The target is the Sulfocyanin-like C-terminal domain-containing protein from Actinomycetes.

Target sequence: MRMMRLVARPATVSAGVVSLWVLNTGAMAHEVVVLRLPSGQGIGERPIGPDGKVNEAGSLGEASRSCGTGEGDGIAPGTMAWTTLTLRPGRYELVCNLPGHYLAGMYTELDVTDR

Starting binder: MSRRRRLSLDDEYAVNVGPQPKDGDRRRRELVLVDEDGRVVARVPFEDVTRASAERFLEAVFRQIAPGASAAERRRLARRFAGHLLAFVADERR

Computed backbone of the complex, before any changes:
């Protein structure tokens, strides 16, 4: 059950250097953290800690700085953030890890292929 | 009533744009939008980015990431985000 929505388009990209642009068209602050999706695990299945957040161990990078790149305090409504990462082939989950947002549905899959 | 208000189902997007601005192709830096089939649907060299071309590029972006929005809404969003795209291009050219 999702009350918020994070959408990646395209949802499948070629391996290598990938630029993510995050455009916050909503009413709340958000962020995008890039995590590997382990074999056999679906999106939305990460355990939620007592602070309402998922474990970011192994983060490959994030977009959380309005009008900038990398880590910050969140992407304000009506602003854009970006980040550039090198991704090997595999399944990844993009998540917003502000408290409560993952539980509310702020996750999506990004598939990375050799093509 | 929820503590959070939702304005639409299209609250936030991650958009992959290739080729990446820091990819090392030092001779040709450009904005490129591709679709799910890998086809280029919009392309603007950094030296050709103006407010107007940034807005047109973003209209193409919003056609992909907000297909349910009206053309007027997409144009409004493109105008709202054009300054951020200009800042991105300026940052990448440093």

All structures and binding outcomes described here were predicted computationally, not measured.

## Step 1: Val15Leu

Val15Leu left predicted binding essentially unchanged and was not kept. Leucine preserved the backbone hydrogen bond with target Trp21 and added packing against target Arg9 and Leu23, but the extra contact brought no evident benefit.

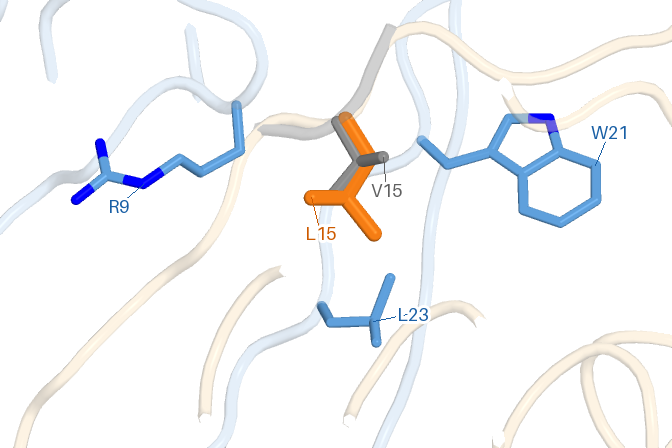
Val15Leu near target Arg9, Trp21 and Leu23, with the old side chain gray, the new one orange and target residues blue. Throughout, dashed lines are the polar contacts of just the one model drawn; the description keeps to bonds found in a majority of the models.

## Step 2: Glu12Asp + Asp35Glu

Glu12Asp + Asp35Glu was predicted to be neutral, so the starting sequence remained the working design. Shortening binder loop residue 12 removed its packing against target Leu6, Val22, His30 and Met106, while residue 35 still only grazed target Pro10. The contacts do not explain why the loss was tolerated.

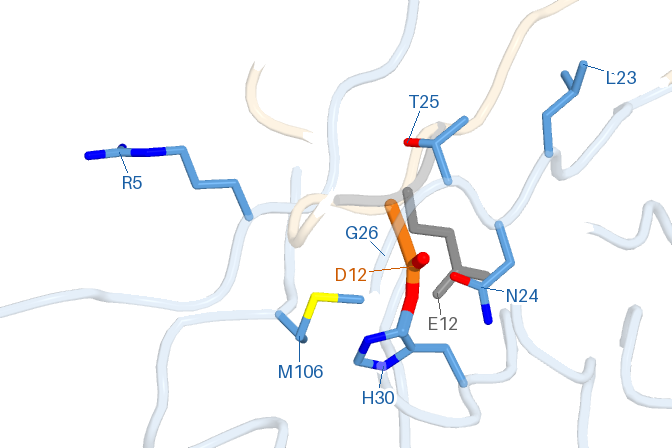
Glu12Asp beside target Arg5, Thr25, His30 and Met106.

## Step 3: Tyr13Ile + Gly18Val

Tyr13Ile + Gly18Val was predicted to strengthen binding and became the working design. Tyrosine had rested against target Val7. Isoleucine instead occupied the target's Leu6, Val22, His30 and Met106 patch, previously held by binder Glu12, and made backbone hydrogen bonds with target Arg5 and Val7. In the binder's first strand, Val18 paired with the backbone of target Ser19, where glycine had made no lasting contact. Both a better hydrophobic fit and valine's preference for strands may have helped.

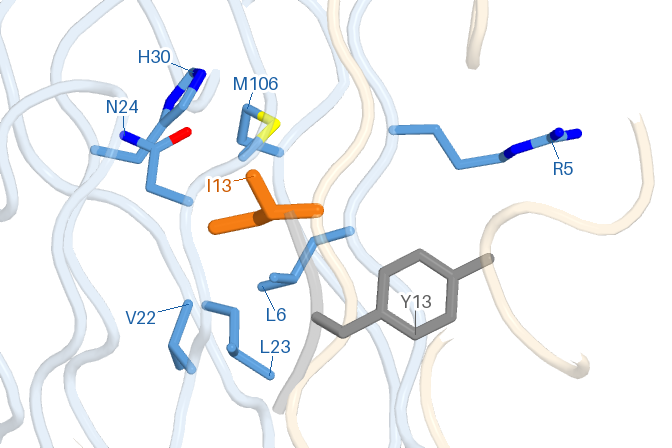
Tyr13Ile among target Leu6, Val22, His30 and Met106.

## Step 4: Asp10Leu + Phe88Glu

Predicted binding weakened with Asp10Leu + Phe88Glu, and the pair was dropped. Leu10 extended the loop's packing from target Met3 to Met4. On the binder's second helix, however, Glu88 gave up phenylalanine's contacts with target Trp21 and Met80, lying against Gly68 and Trp82. Putting a charge beside this hydrophobic surface probably outweighed any gain in the loop.

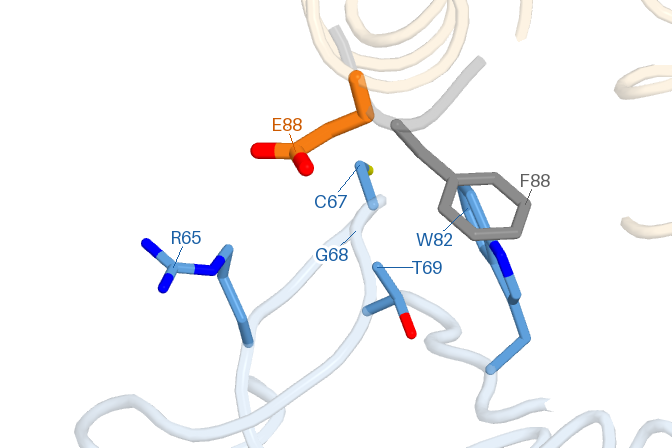
Phe88Glu near target Gly68 and Trp82, with the old binder laid onto the new pose.

## Step 5: Glu12Ala + Ala14Asp

Glu12Ala + Ala14Asp strengthened predicted binding, and both were carried forward. The binder loop lost its salt bridge from residue 12 to target Arg5, while Asp14 formed one with target Arg9, which alanine had merely touched. The new charge pair may have been better placed, though neither substitution was tested alone.

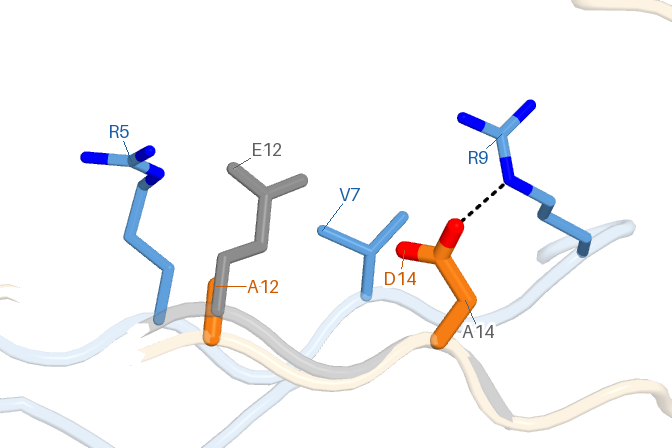
Glu12Ala + Ala14Asp with target Arg5, Val7 and Arg9.

## Step 6: Asp10Ala

Asp10Ala made no appreciable difference to predicted binding and was set aside. Either side chain only brushed target Met3, suggesting that this loop position contributed little here.

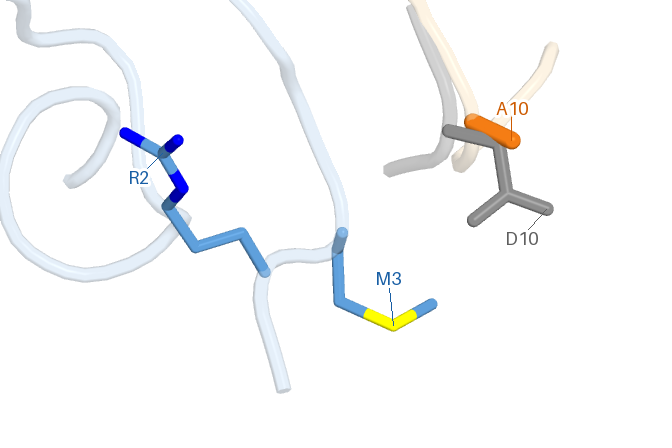
Asp10Ala beside target Arg2 and Met3.

## Step 7: Ala12Glu + Gln20Met + His84Ser

Ala12Glu + Gln20Met + His84Ser was predicted to strengthen binding and entered the working design. Glu12 restored the salt bridge to target Arg5. Met20 traded glutamine's hydrogen bond to target Ser19 for packing that extended to target Val18. On the second helix, Ser84 covered less surface than histidine but hydrogen-bonded to the backbone of target Met80. The gain cannot be assigned to any one substitution.

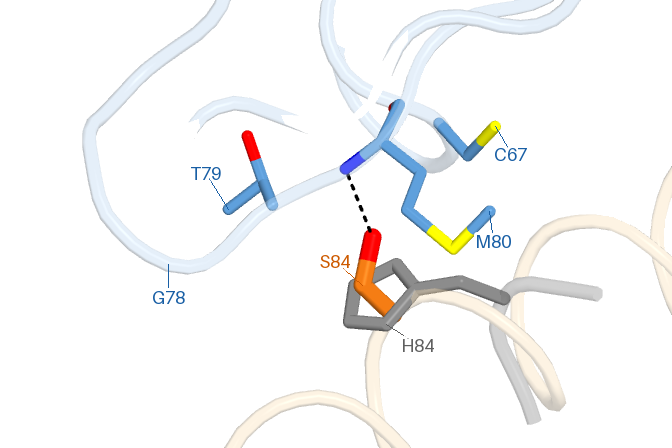
His84Ser near target Cys67, Thr79 and Met80.

## Step 8: Val15Lys + Val17Asp

Val15Lys + Val17Asp was predicted to weaken binding severely and was discarded. Binder Val15 had packed against target Leu20, Val22 and Val32, and binder Val17 against target Val13, Val18, Leu20 and Leu110. Both had also made backbone hydrogen bonds to the target. Lysine scarcely reached the target, aspartate held no stable contact, and the pose shifted. The cost of burying charges among these hydrophobic residues is the likely cause.

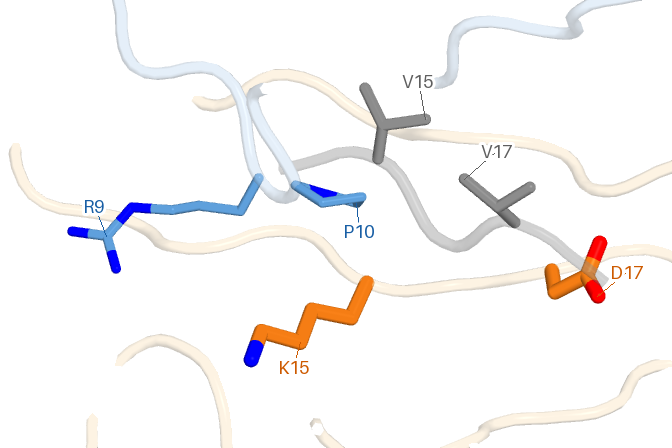
Val15Lys + Val17Asp near target Arg9 and Pro10, with the old binder laid onto the new pose.

## Step 9: Ile13Tyr

The reversion Ile13Tyr strengthened predicted binding and was retained. Tyrosine left isoleucine's patch to lie along target Arg5, Leu6, Val7 and Arg9, and the binder strand slid by about two residues. Binder Val15 now covered target Leu6, His30 and Met106, binder Val17 paired with target Val7 and Arg9, and binder Asp14 made backbone hydrogen bonds with target Arg5, Thr25 and Gly26. The value of tyrosine apparently depended on the surrounding sequence and strand register, a reason not to credit step 3 to isoleucine alone.

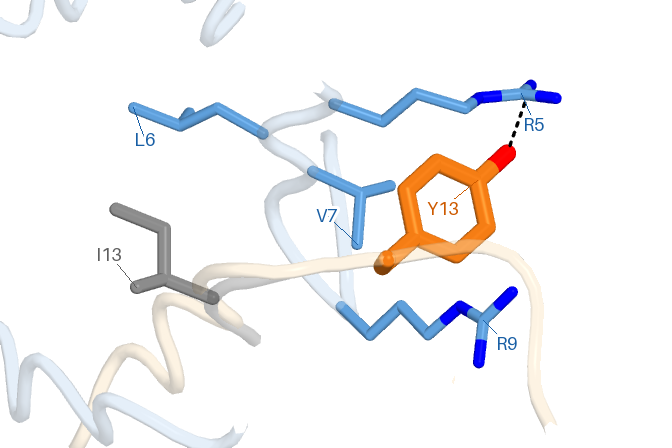
Ile13Tyr with target Arg5, Leu6, Val7 and Arg9, with the old binder laid onto the new pose.

## Step 10: Met20Val

Met20Val was predicted to weaken binding, so methionine stayed. Both residues paired with the backbone of target Ser19 and touched target Trp21. Nearby, however, binder Val17 lost its packing against target Val22, and binder Val18 against target Trp21 and Leu23. The shorter, branched side chain may have unsettled the strand.

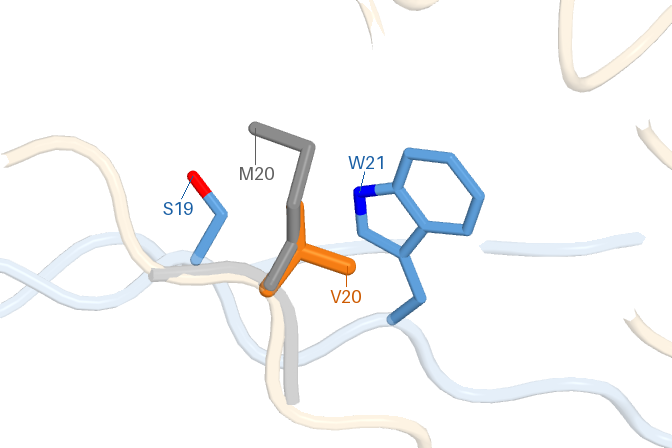
Met20Val beside target Ser19 and Trp21.

## Step 11: Val18Phe + Pro19Val

With Val18Phe + Pro19Val, predicted binding weakened, and neither was kept. Phe18 retained the backbone bond to target Trp21, but its packing moved from that residue to target Arg9. Val19 gained a backbone bond with target Arg9 while losing proline's contact with target Pro10. Binder Val17 also parted from target Ala8, so the new pair may have fitted the strand less well.

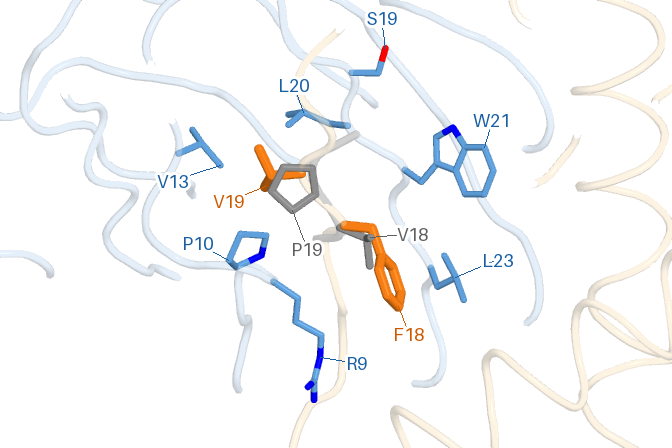
Val18Phe + Pro19Val among target Arg9, Pro10, Leu20, Trp21 and Leu23.

## Step 12: Asn16Phe + Phe57Tyr + Ser84Met

Asn16Phe + Phe57Tyr + Ser84Met weakened predicted binding and was rejected. Phe16 added packing against target Val7 and Arg9, and residue 57, on the binder's first helix, stayed against target Trp21. Met84 reached target Cys67 and Thr79 but lacked serine's hydrogen bond to target Met80. That loss could have contributed, as could the separation of binder Val18 from target Leu23 and of binder Leu31 from target Trp21.

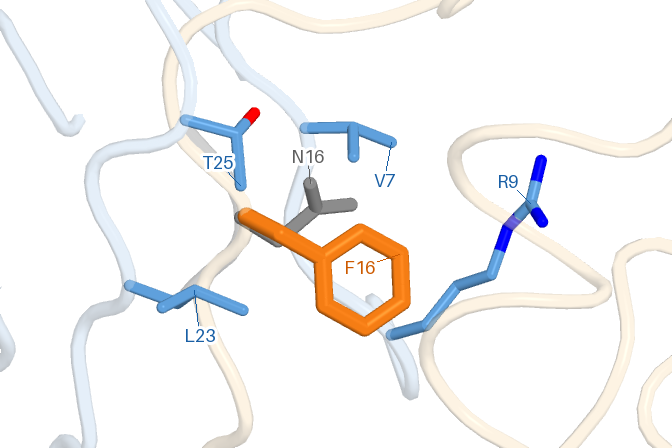
Asn16Phe near target Val7, Arg9 and Leu23.

## Step 13: Asp14Gln + Val17Phe + Ser84Asp

Asp14Gln + Val17Phe + Ser84Asp was predicted to weaken binding greatly and was not adopted. Gln14 lost the hydrogen bonds to target Arg5, Thr25 and Gly26. Phe17 still touched target Ala8, Leu20 and Leu94 but no longer paired with target Val7 and Arg9, and the pose shifted. Asp84 kept serine's contacts, which points to disrupted backbone pairing as the likelier cause.

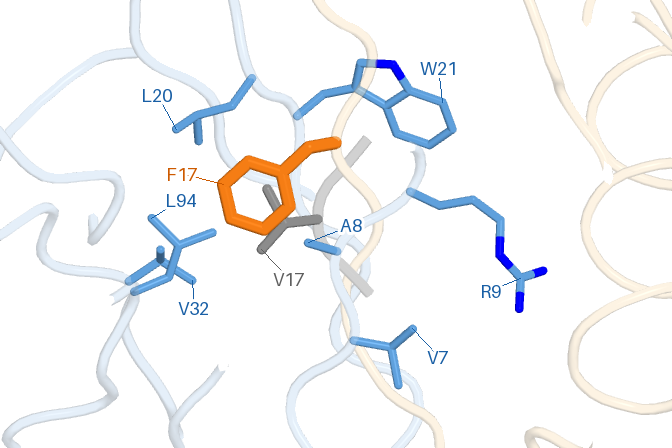
Val17Phe among target Val7, Ala8, Arg9, Leu20 and Leu94.

## Step 14: Glu12Asp

Predicted binding held steady with Glu12Asp, and the working design kept glutamate. A backbone hydrogen bond to target Arg5 gave way to a glancing contact, suggesting that binder residue 12 was peripheral in this register.

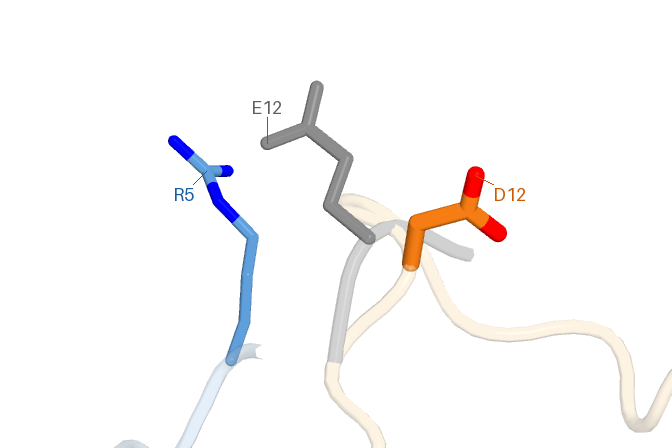
Glu12Asp beside target Arg5.

## Step 15: Lys22Tyr + Ser84Asp

Lys22Tyr + Ser84Asp was predicted to weaken binding and was dropped. Binder loop residue 22 kept its contacts with target Val17 and Thr84, as did residue 84 with target Met80, so the direct contacts offer no explanation. Packing lost elsewhere, including binder Tyr13 against target Leu6 and binder Val18 against target Leu23, may have mattered.

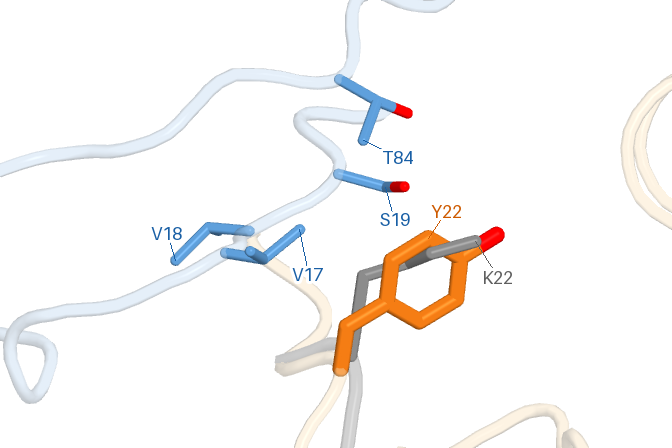
Lys22Tyr near target Val17 and Thr84.

## Step 16: Leu9Phe

Leu9Phe had no clear effect on predicted binding and was not retained. Both side chains rested against target Thr25, and the larger ring found no additional partner.

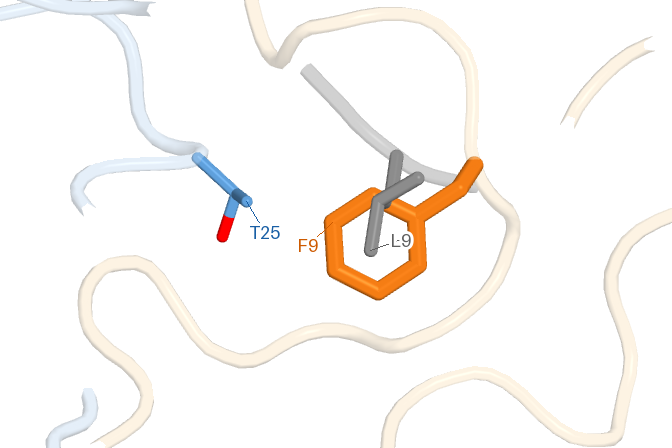
Leu9Phe beside target Thr25.

## The final design

The working design from step 9 was the best overall, with far stronger predicted binding than the start. Its net substitutions were Ala14Asp + Gly18Val + Gln20Met + His84Ser.

Final binder: MSRRRRLSLDDEYDVNVVPMPKDGDRRRRELVLVDEDGRVVARVPFEDVTRASAERFLEAVFRQIAPGASAAERRRLARRFAGSLLAFVADERR

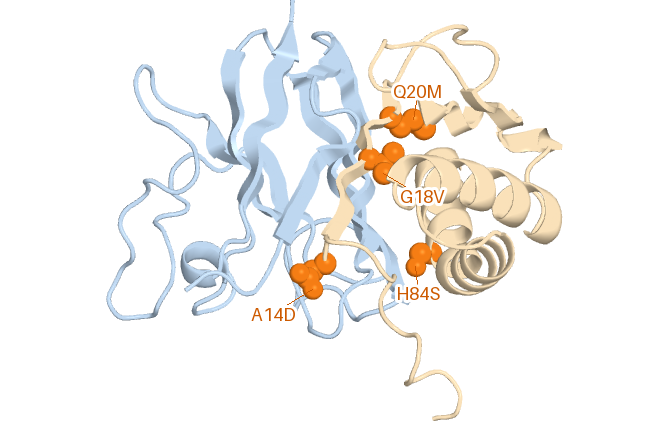
The final complex, with the target pale blue, the binder pale orange and side chains that differ from the start as orange spheres.

## What the target wants

The predictions favored an extended binder segment, residues 13 to 22, whose backbone paired with the target along Arg5 to Arg9 and Val17 to Gly26. Compact hydrophobic side chains suited its center: valines at 15, 17 and 18, followed by Pro19. Tyr13 and Asp14 were favored at one end and Met20 at the other.

A second contact surface placed binder Leu31, Phe57, Leu85 and Phe88 around target Trp21, and binder Phe62 and Phe81 over target Leu23 and Thr25. Hydrophobic residues appeared to suit these positions, although most were never varied. Small, polar serine was the favored companion at 84, though never tested alone.

The predictions disfavored combinations that put charges at binder positions 15, 17, 84 or 88, or phenylalanine at 16 to 18. Single substitutions at 9, 10 and 12 changed little, and added contacts did not pay off where existing strand pairing or hydrophobic packing was lost.